# Replacements in a minibinder against a DUF1579 protein

The target is a DUF1579 domain-containing protein from Phyllobacteriaceae.

Target sequence: MTSTVSQFLTALASDGPSADRAKDMDLYGWLIGSWEMETIHHLGDGTIEKWTGECHFGWVLQGSAIQDIWIRPKRPAPSTMYGTTLRVFDPGSGGWHIIWSDPLNQDYSRQIGRADGKDIVQIGDDSRSLQTRWRFTEITADSFHWIGEERSADSDPWQVTYEHFARRTNS

Starting binder: DELVEALFEAMQALYRIFRQVKRELREVENGPDANSPEGKARIKELRKILRALRKILRLIEAKYFKALRQ

Predicted complex (target, then binder):
């Protein structure tokens, strides 16, 4: 007996990356699994807020993409962010197409992701028409430091608005 | 919550204005007069307006996120 949810999840999920692109998939493949986070939100009035959070990454679309779910604060507390990112490799450009959606805040972004030395940089814009730069830094098997930056235009400096200090959870 | 809804609506309205100004800036930058003295002056003016709007929006966003935390 298969529920509608079970059929959808079976069609969505993959147990690994596409064999044709295995090396290219390594850019984000280390993220697979579950993480808990401590978040620093740098508010525009100069104050900061700290949150717990969690995120979960899986292979999807026959291993051609990685999808995540980011939840803030950590469940079971009521969510103030509940969003998803789809990351799809584009062999023609060598970059990754990235789409973020958080319907709780009506926050939508599109970016291109690429390696930047040992780091990963993701640059694009959002539904506010701000330019965004998201980075995975200090990457290890069990931890990373994520930095979210934004600016109004090319001529403006980047401003850090979010940081996540993530640790892998059991699984 | 009435405060959260009011702040969200205010942010949405101001971002509509922000996006409209950004569209005008892009049109001038890509237009025939972009390198004229008049075009350069207009670009500088629009960039100032965007920065001012963004400062206001950053403060309103701060109130929104603080209210959301309640």
């Amino acid at each position: 007996m298969t529920s509608t949810v079970s059929q959808f999840l079976t069609a969505l999920a993959s147990d690994g990356p596409s064999a044709d692109r295995a090396k290219d998939m390594d850019l984000y493949g280390w993220l697979i699994g579950s993480w808990e986070m401590e978040t620093i939100h740098h508010l525009g009035d100069g104050t900061i807020e700290k949150w717990t959070g969690e995120c979960h990454f899986g292979w999807v679309l026959q291993g051609s993409a990685i999808q995540d779910i980011w939840i803030r604060p950590k469940r079971p507390a009521p969510s103030t962010m509940y969003g998803t990112t789809l990351r799809v490799f584009d062999p023609g450009s060598g970059g990754w197409h990235i789409i973020w959606s958080d319907p709780l805040n009506q926050d939508y972004s599109r970016q291109i992701g690429r390696a930047d030395g040992k780091d990963i940089v993701q640059i694009g814009d959002d539904s506010r028409s701000l330019q965004t730069r998201w980075r995975f830094t200090e990457i290890t098997a069990d931890s990373f430091h994520w930095i979210g930056e934004e600016r109004s235009a090319d001529s403006d400096p980047w401003q850090v608005t979010y940081e996540h200090f993530a640790r892998r959870t059991n699984s | 919550d009435e405060l959260v809804e009011a702040l969200f609506e205010a942010m949405q309205a101001l971002y509509r204005i922000f996006r409209q100004v950004k569209r005008e800036l892009r049109e001038v930058e890509n237009g025939p007069d972009a390198n004229s003295p008049e075009g350069k002056a207009r670009i500088k003016e629009l960039r100032k307006i965007l920065r001012a709007l963004r400062k206001i929006l950053r403060l309103i966003e701060a109130k929104y996120f603080k209210a959301l935390r309640q």

All structures and outcomes here are computed predictions, not laboratory measurements.

## Round 1: K22Y

In binder helix 1, K22 hydrogen-bonds to the target backbone at S129 and S152. Is K22Y predicted to strengthen or weaken binding?

Result: Predicted to weaken it, so the starting design remains the parent sequence. Tyrosine still touches S129 but loses the hydrogen bonds, which may matter in this background.

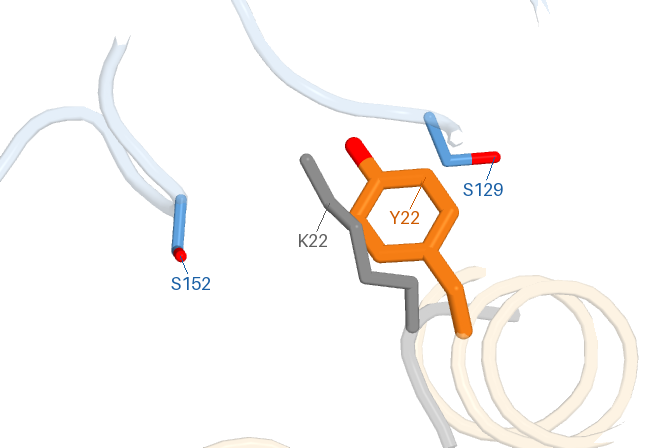
K22Y near target S129 and S152, with the old side chain gray, the new one orange and target residues blue. These views use one predicted model apiece and draw its polar contacts as dashes; the discussion ignores those that don't recur across predictions.

## Round 2: R19Y

Binder R19, in helix 1, hydrogen-bonds to the target's S127 backbone and rests against S129. Does R19Y gain or lose predicted affinity?

Result: It loses a great deal of predicted affinity and is dropped. The variant has no reliable placement, so the value of arginine's backbone bond can only be inferred.

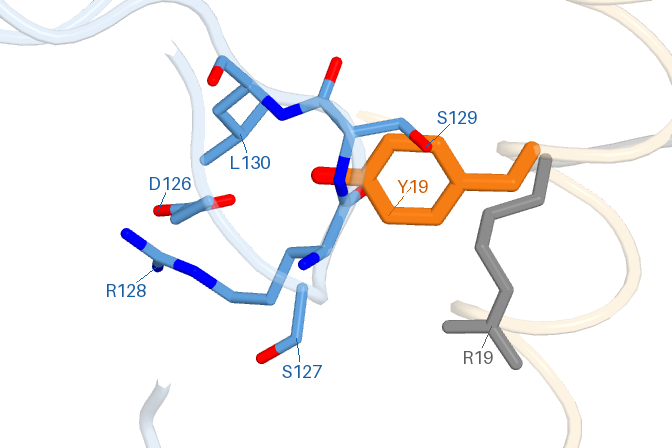
R19Y overlaid on the parent's pose, near target S127, R128 and S129.

## Round 3: L68V

In binder helix 2, L68 lies against target T80. Is L68V modelled as a stronger or weaker binder than the parent sequence?

Result: Neither; it is modelled as about equivalent, and leucine stays. The shorter valine loses T80, suggesting that this contact contributes little.

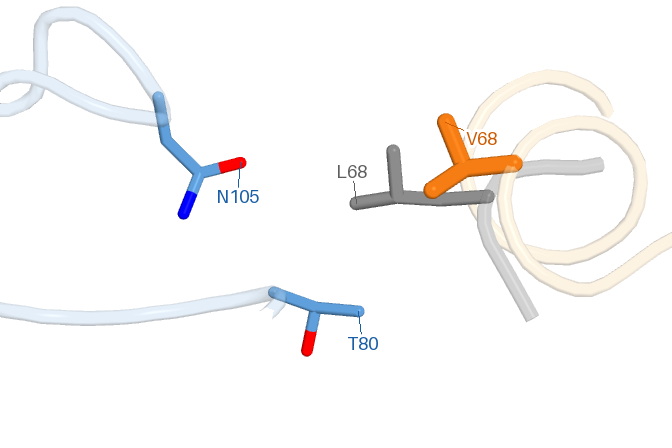
L68V near target T80 and N105.

## Round 4: L57M

Binder L57, in helix 2, makes no consistent target contact. Could you say whether L57M is predicted to favour binding?

Result: Yes, it is predicted to be favourable and joins the parent sequence. Methionine makes no consistent contact either. Binder F8 gains target N105 and binder R58 hydrogen-bonds to target Q159, while binder F18 and K66 lose target S152 and T47, respectively. These shifts do not clearly explain the gain.

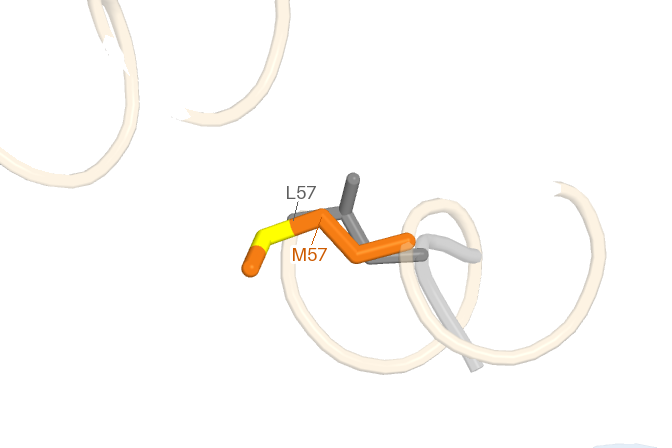
L57M, with no target residue close enough to draw.

## Round 5: E61D/A62V

In binder helix 2, E61 forms a salt bridge with target R128, and A62 touches target D45. Is E61D/A62V expected to strengthen or weaken binding?

Result: Expected to weaken it greatly; neither replacement is kept. Aspartate only grazes R128. Valine meets target G44 and D45, which lose their contacts with binder R58 and L59. The shorter acid, crowding by valine, or both could be responsible.

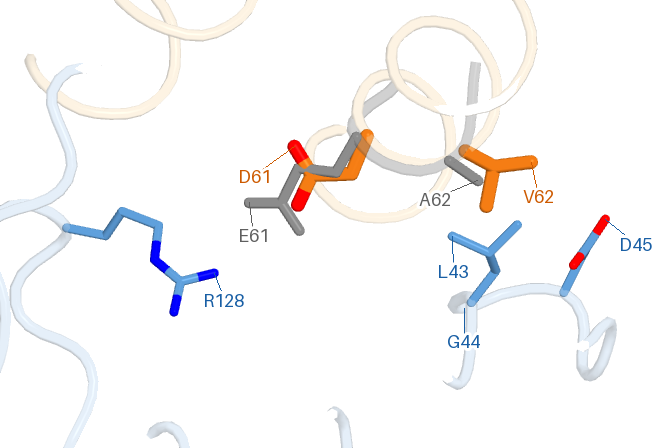
E61D/A62V near target G44, D45 and R128.

## Round 6: Y15W/A62K

Binder Y15, in helix 1, leans on target R128, while binder A62 meets target D45. Does Y15W/A62K gain or lose computed affinity?

Result: Computed affinity falls sharply, and the pair is discarded. No dependable bound arrangement emerges. Both replacements add bulk, but neither can be blamed alone.

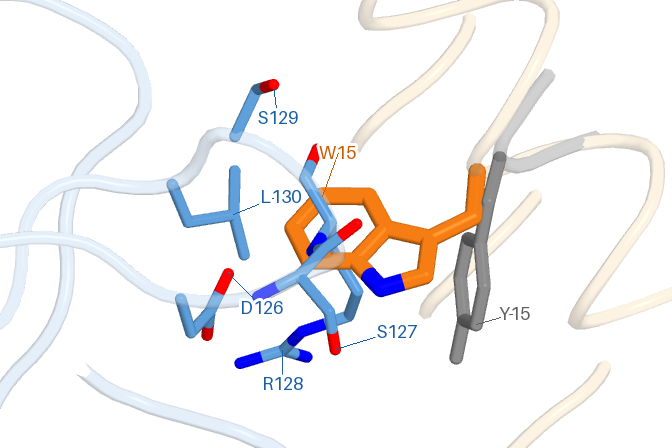
Y15W overlaid on the parent's pose, near target S127, R128 and S129.

## Round 7: F8M/R69A

Binder F8, in helix 1, contacts target N105 and Q106. Near the end of helix 2, R69 hydrogen-bonds to the target's K50 backbone and touches W51. Is F8M/R69A a stronger or weaker predicted binder?

Result: A much weaker predicted binder, so the parent sequence stands. Its docking is uncertain; losing the aromatic ring, arginine's contacts, or both may be the cause.

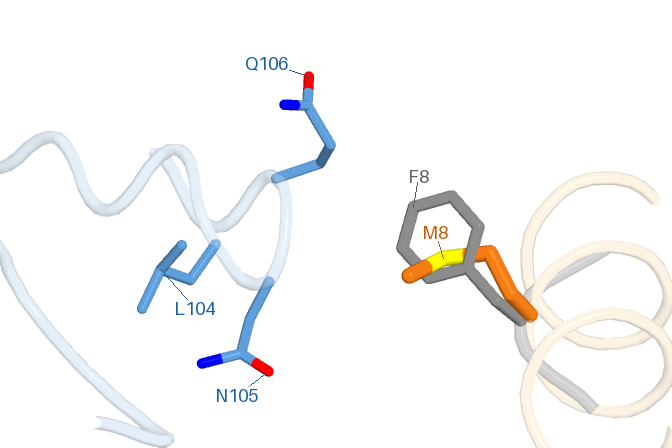
F8M overlaid on the parent's pose, near target L104, N105 and Q106.

## Round 8: R54Y/F65Y

In binder helix 2, R54 touches target L130 and forms a salt bridge with E150, but sits near the target's positive R128. Binder F65 rests on target H41 and L43. Is R54Y/F65Y expected to favour binding?

Result: Yes, it is expected to be favourable, and both replacements are carried forward. Y54 nestles against target L130, E150 and S152 and hydrogen-bonds to E150, while Y65 keeps phenylalanine's partners. Binder F18 and R51 gain packing, though R58 loses its bond to target Q159. Better packing and less charge repulsion at position 54 are plausible reasons, but neither replacement is tested alone.

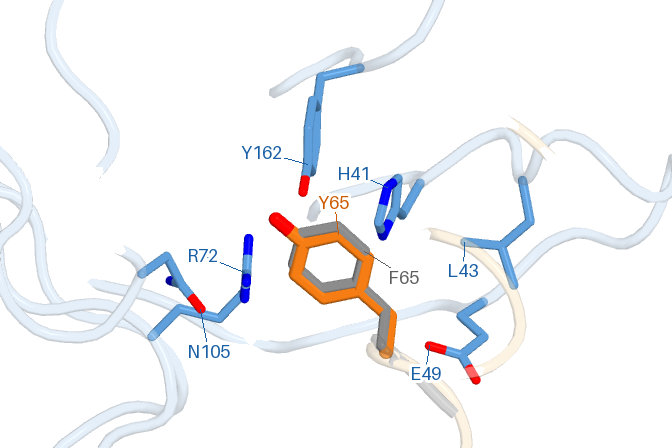
F65Y near target H41, L43 and E49.

## Round 9: R47K

Binder R47, in helix 2, only brushes target S155. Is R47K predicted to strengthen or weaken binding?

Result: Neither; predicted binding stays about the same, and arginine remains. Lysine keeps the charge and the glancing contact at what is probably a peripheral position.

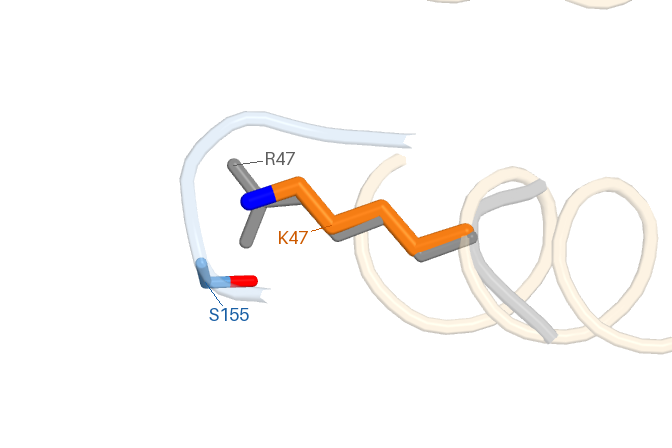
R47K near target S155.

## Round 10: F18I

Binder F18, in helix 1, sits against target S129, L130 and S152. Does F18I gain or lose modelled affinity?

Result: It suffers a large loss of modelled affinity and is dropped. Isoleucine merely skims target R128 and L130, and binder M57 loses a contact it now makes with R128 in the parent sequence. The smaller, branched side chain probably cannot cover this patch as the ring does.

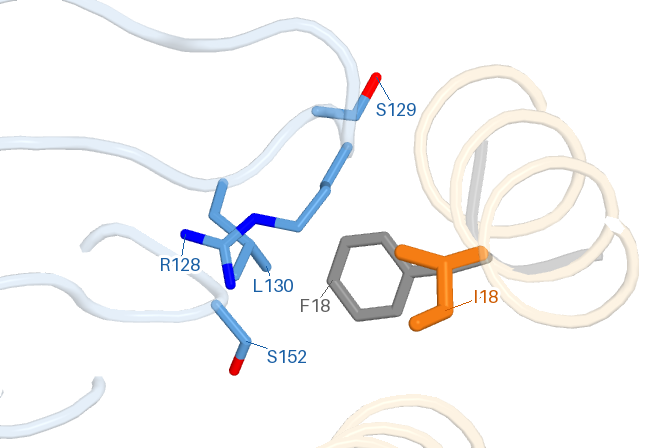
F18I near target R128, S129, L130 and S152.

## Round 11: I43K

Binder I43, in helix 2, has no lasting target contact. Is I43K a stronger or weaker predicted binder?

Result: Neither; it is predicted to bind comparably, and isoleucine stays. Lysine also finds no regular partner, likely because the position lies outside the interface.

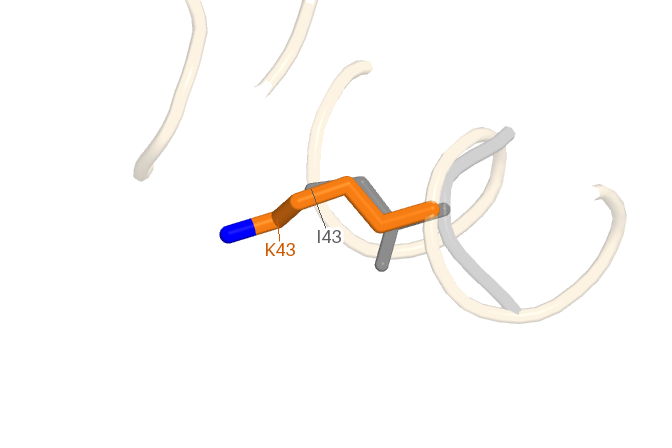
I43K, with no target residue near enough to show.

## Round 12: K22Y

Binder K22 still hydrogen-bonds to the target backbone at S129 and S152. With L57M/R54Y/F65Y now in the parent sequence, is K22Y predicted to favour binding?

Result: It is predicted to be roughly neutral, and lysine is retained. Tyrosine again keeps only the S129 packing. Unlike in round 1, binder F18 holds on to target S152, which may explain why the same replacement is now tolerated.

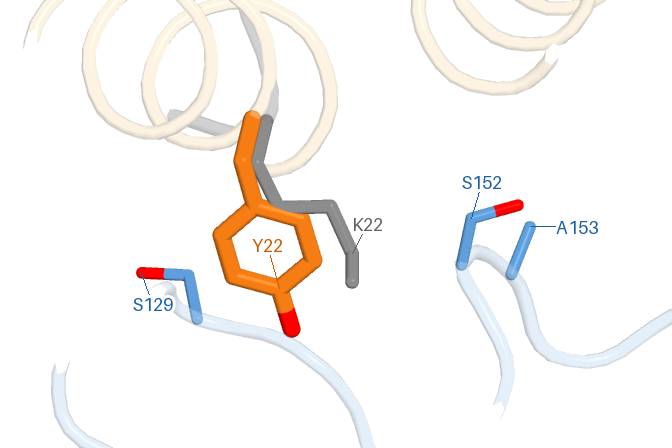
K22Y near target S129, S152 and A153.

## Round 13: R51K

Binder R51, in helix 2, presses against target D156 in a salt bridge. Is R51K expected to strengthen or weaken binding?

Result: Neither; expected binding hardly changes, so arginine stays. Lysine loses the packing but keeps the bridge, suggesting that either positive side chain serves.

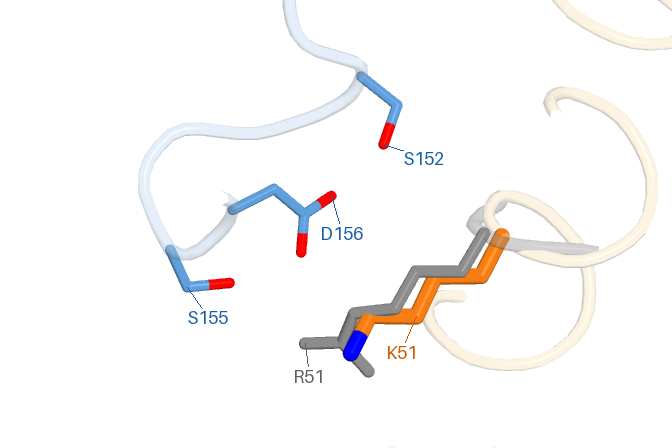
R51K near target S152, S155 and D156.

## Round 14: F18W

Binder F18 covers target S129, L130 and S152. Does F18W gain or lose predicted affinity?

Result: It loses predicted affinity and is not kept. Tryptophan retains L130 and S152 and hydrogen-bonds to the target's R128 backbone. However, binder K22 loses its bond to S152, and binder R51 and M57 lose packing. Together with F18I, this suggests a site that fits phenylalanine's size and shape closely.

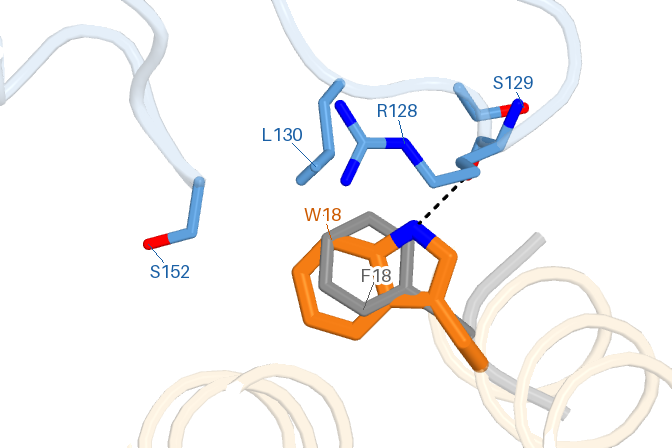
F18W near target R128, S129, L130 and S152.

## Round 15: Y65S

Binder Y65, in helix 2, lies on target H41 and L43. Is Y65S modelled as a stronger or weaker binder?

Result: Neither; modelled binding is similar, and tyrosine remains. Serine trades the ring's contacts for a hydrogen bond to target E49, which binder R69 now touches too. Binder A62 and Y64 lose target D45 and N105, respectively. The gains may offset the losses.

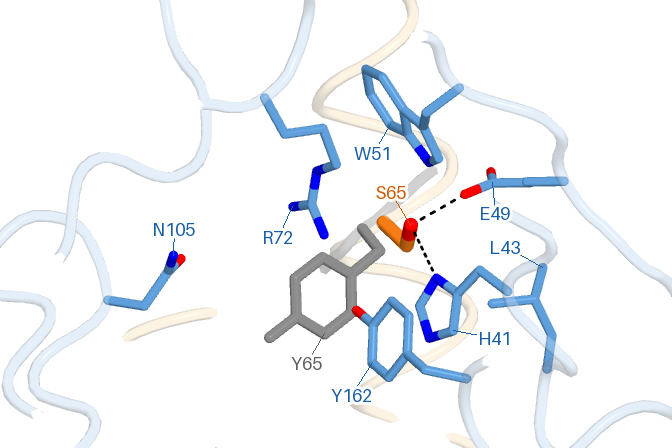
Y65S near target H41, L43 and E49.

## Round 16: A62E

Binder A62, in helix 2, abuts target D45. Could you say whether A62E is predicted to favour binding?

Result: No, it is predicted to be unfavourable, so alanine stays. Glutamate touches target L43 and D45, bringing negative charges together, while binder L59, Y65 and K66 lose contacts. Repulsion may contribute, but crowding would also fit the paired variants carrying valine or lysine here.

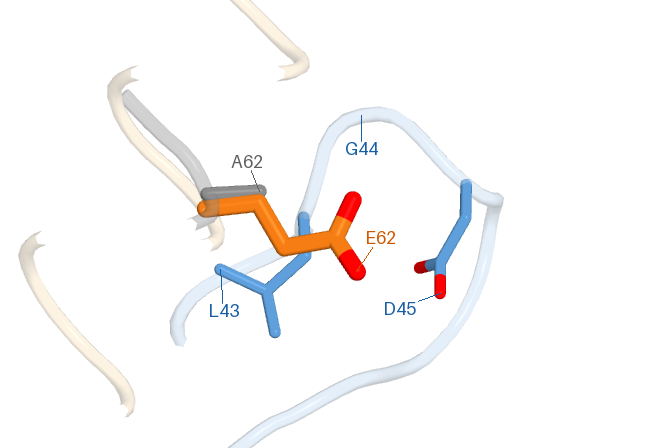
A62E near target L43, G44 and D45.

## The final design: R54Y/L57M/F65Y

The best design comes from round 8. It is predicted to bind far better than the start, with a confidently modelled interface.

Final sequence: DELVEALFEAMQALYRIFRQVKRELREVENGPDANSPEGKARIKELRKILRALYKIMRLIEAKYYKALRQ

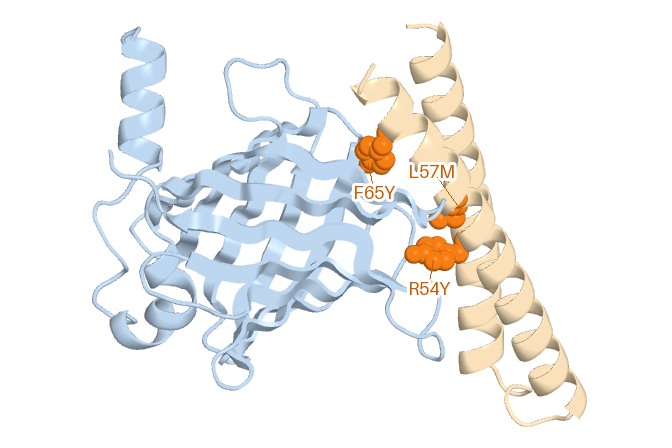
The final complex, with the target pale blue, the binder pale orange and the R54Y/L57M/F65Y side chains as orange spheres.

## What does this target want from a binder?

Around the target's S127–L130 loop and nearby E150 and S152, the predictions favour phenylalanine at binder position 18, arginine at 19 and methionine at 57, which ends up against target R128 and L130. They also favour tyrosine at 54, tested only together with F65Y. Opposite target D45, they favour a small alanine at 62.

Binder F8, Y15, E61 and R69 supply aromatic packing, a salt bridge and a backbone hydrogen bond. They seem worth keeping, although the evidence comes only from paired replacements. Binder positions 43, 47, 51, 65 and 68 tolerate the replacements tried, while lysine is the safer choice at 22.

The predictions argue against tyrosine at 19, isoleucine or tryptophan at 18, and glutamate, or probably other added bulk, at 62.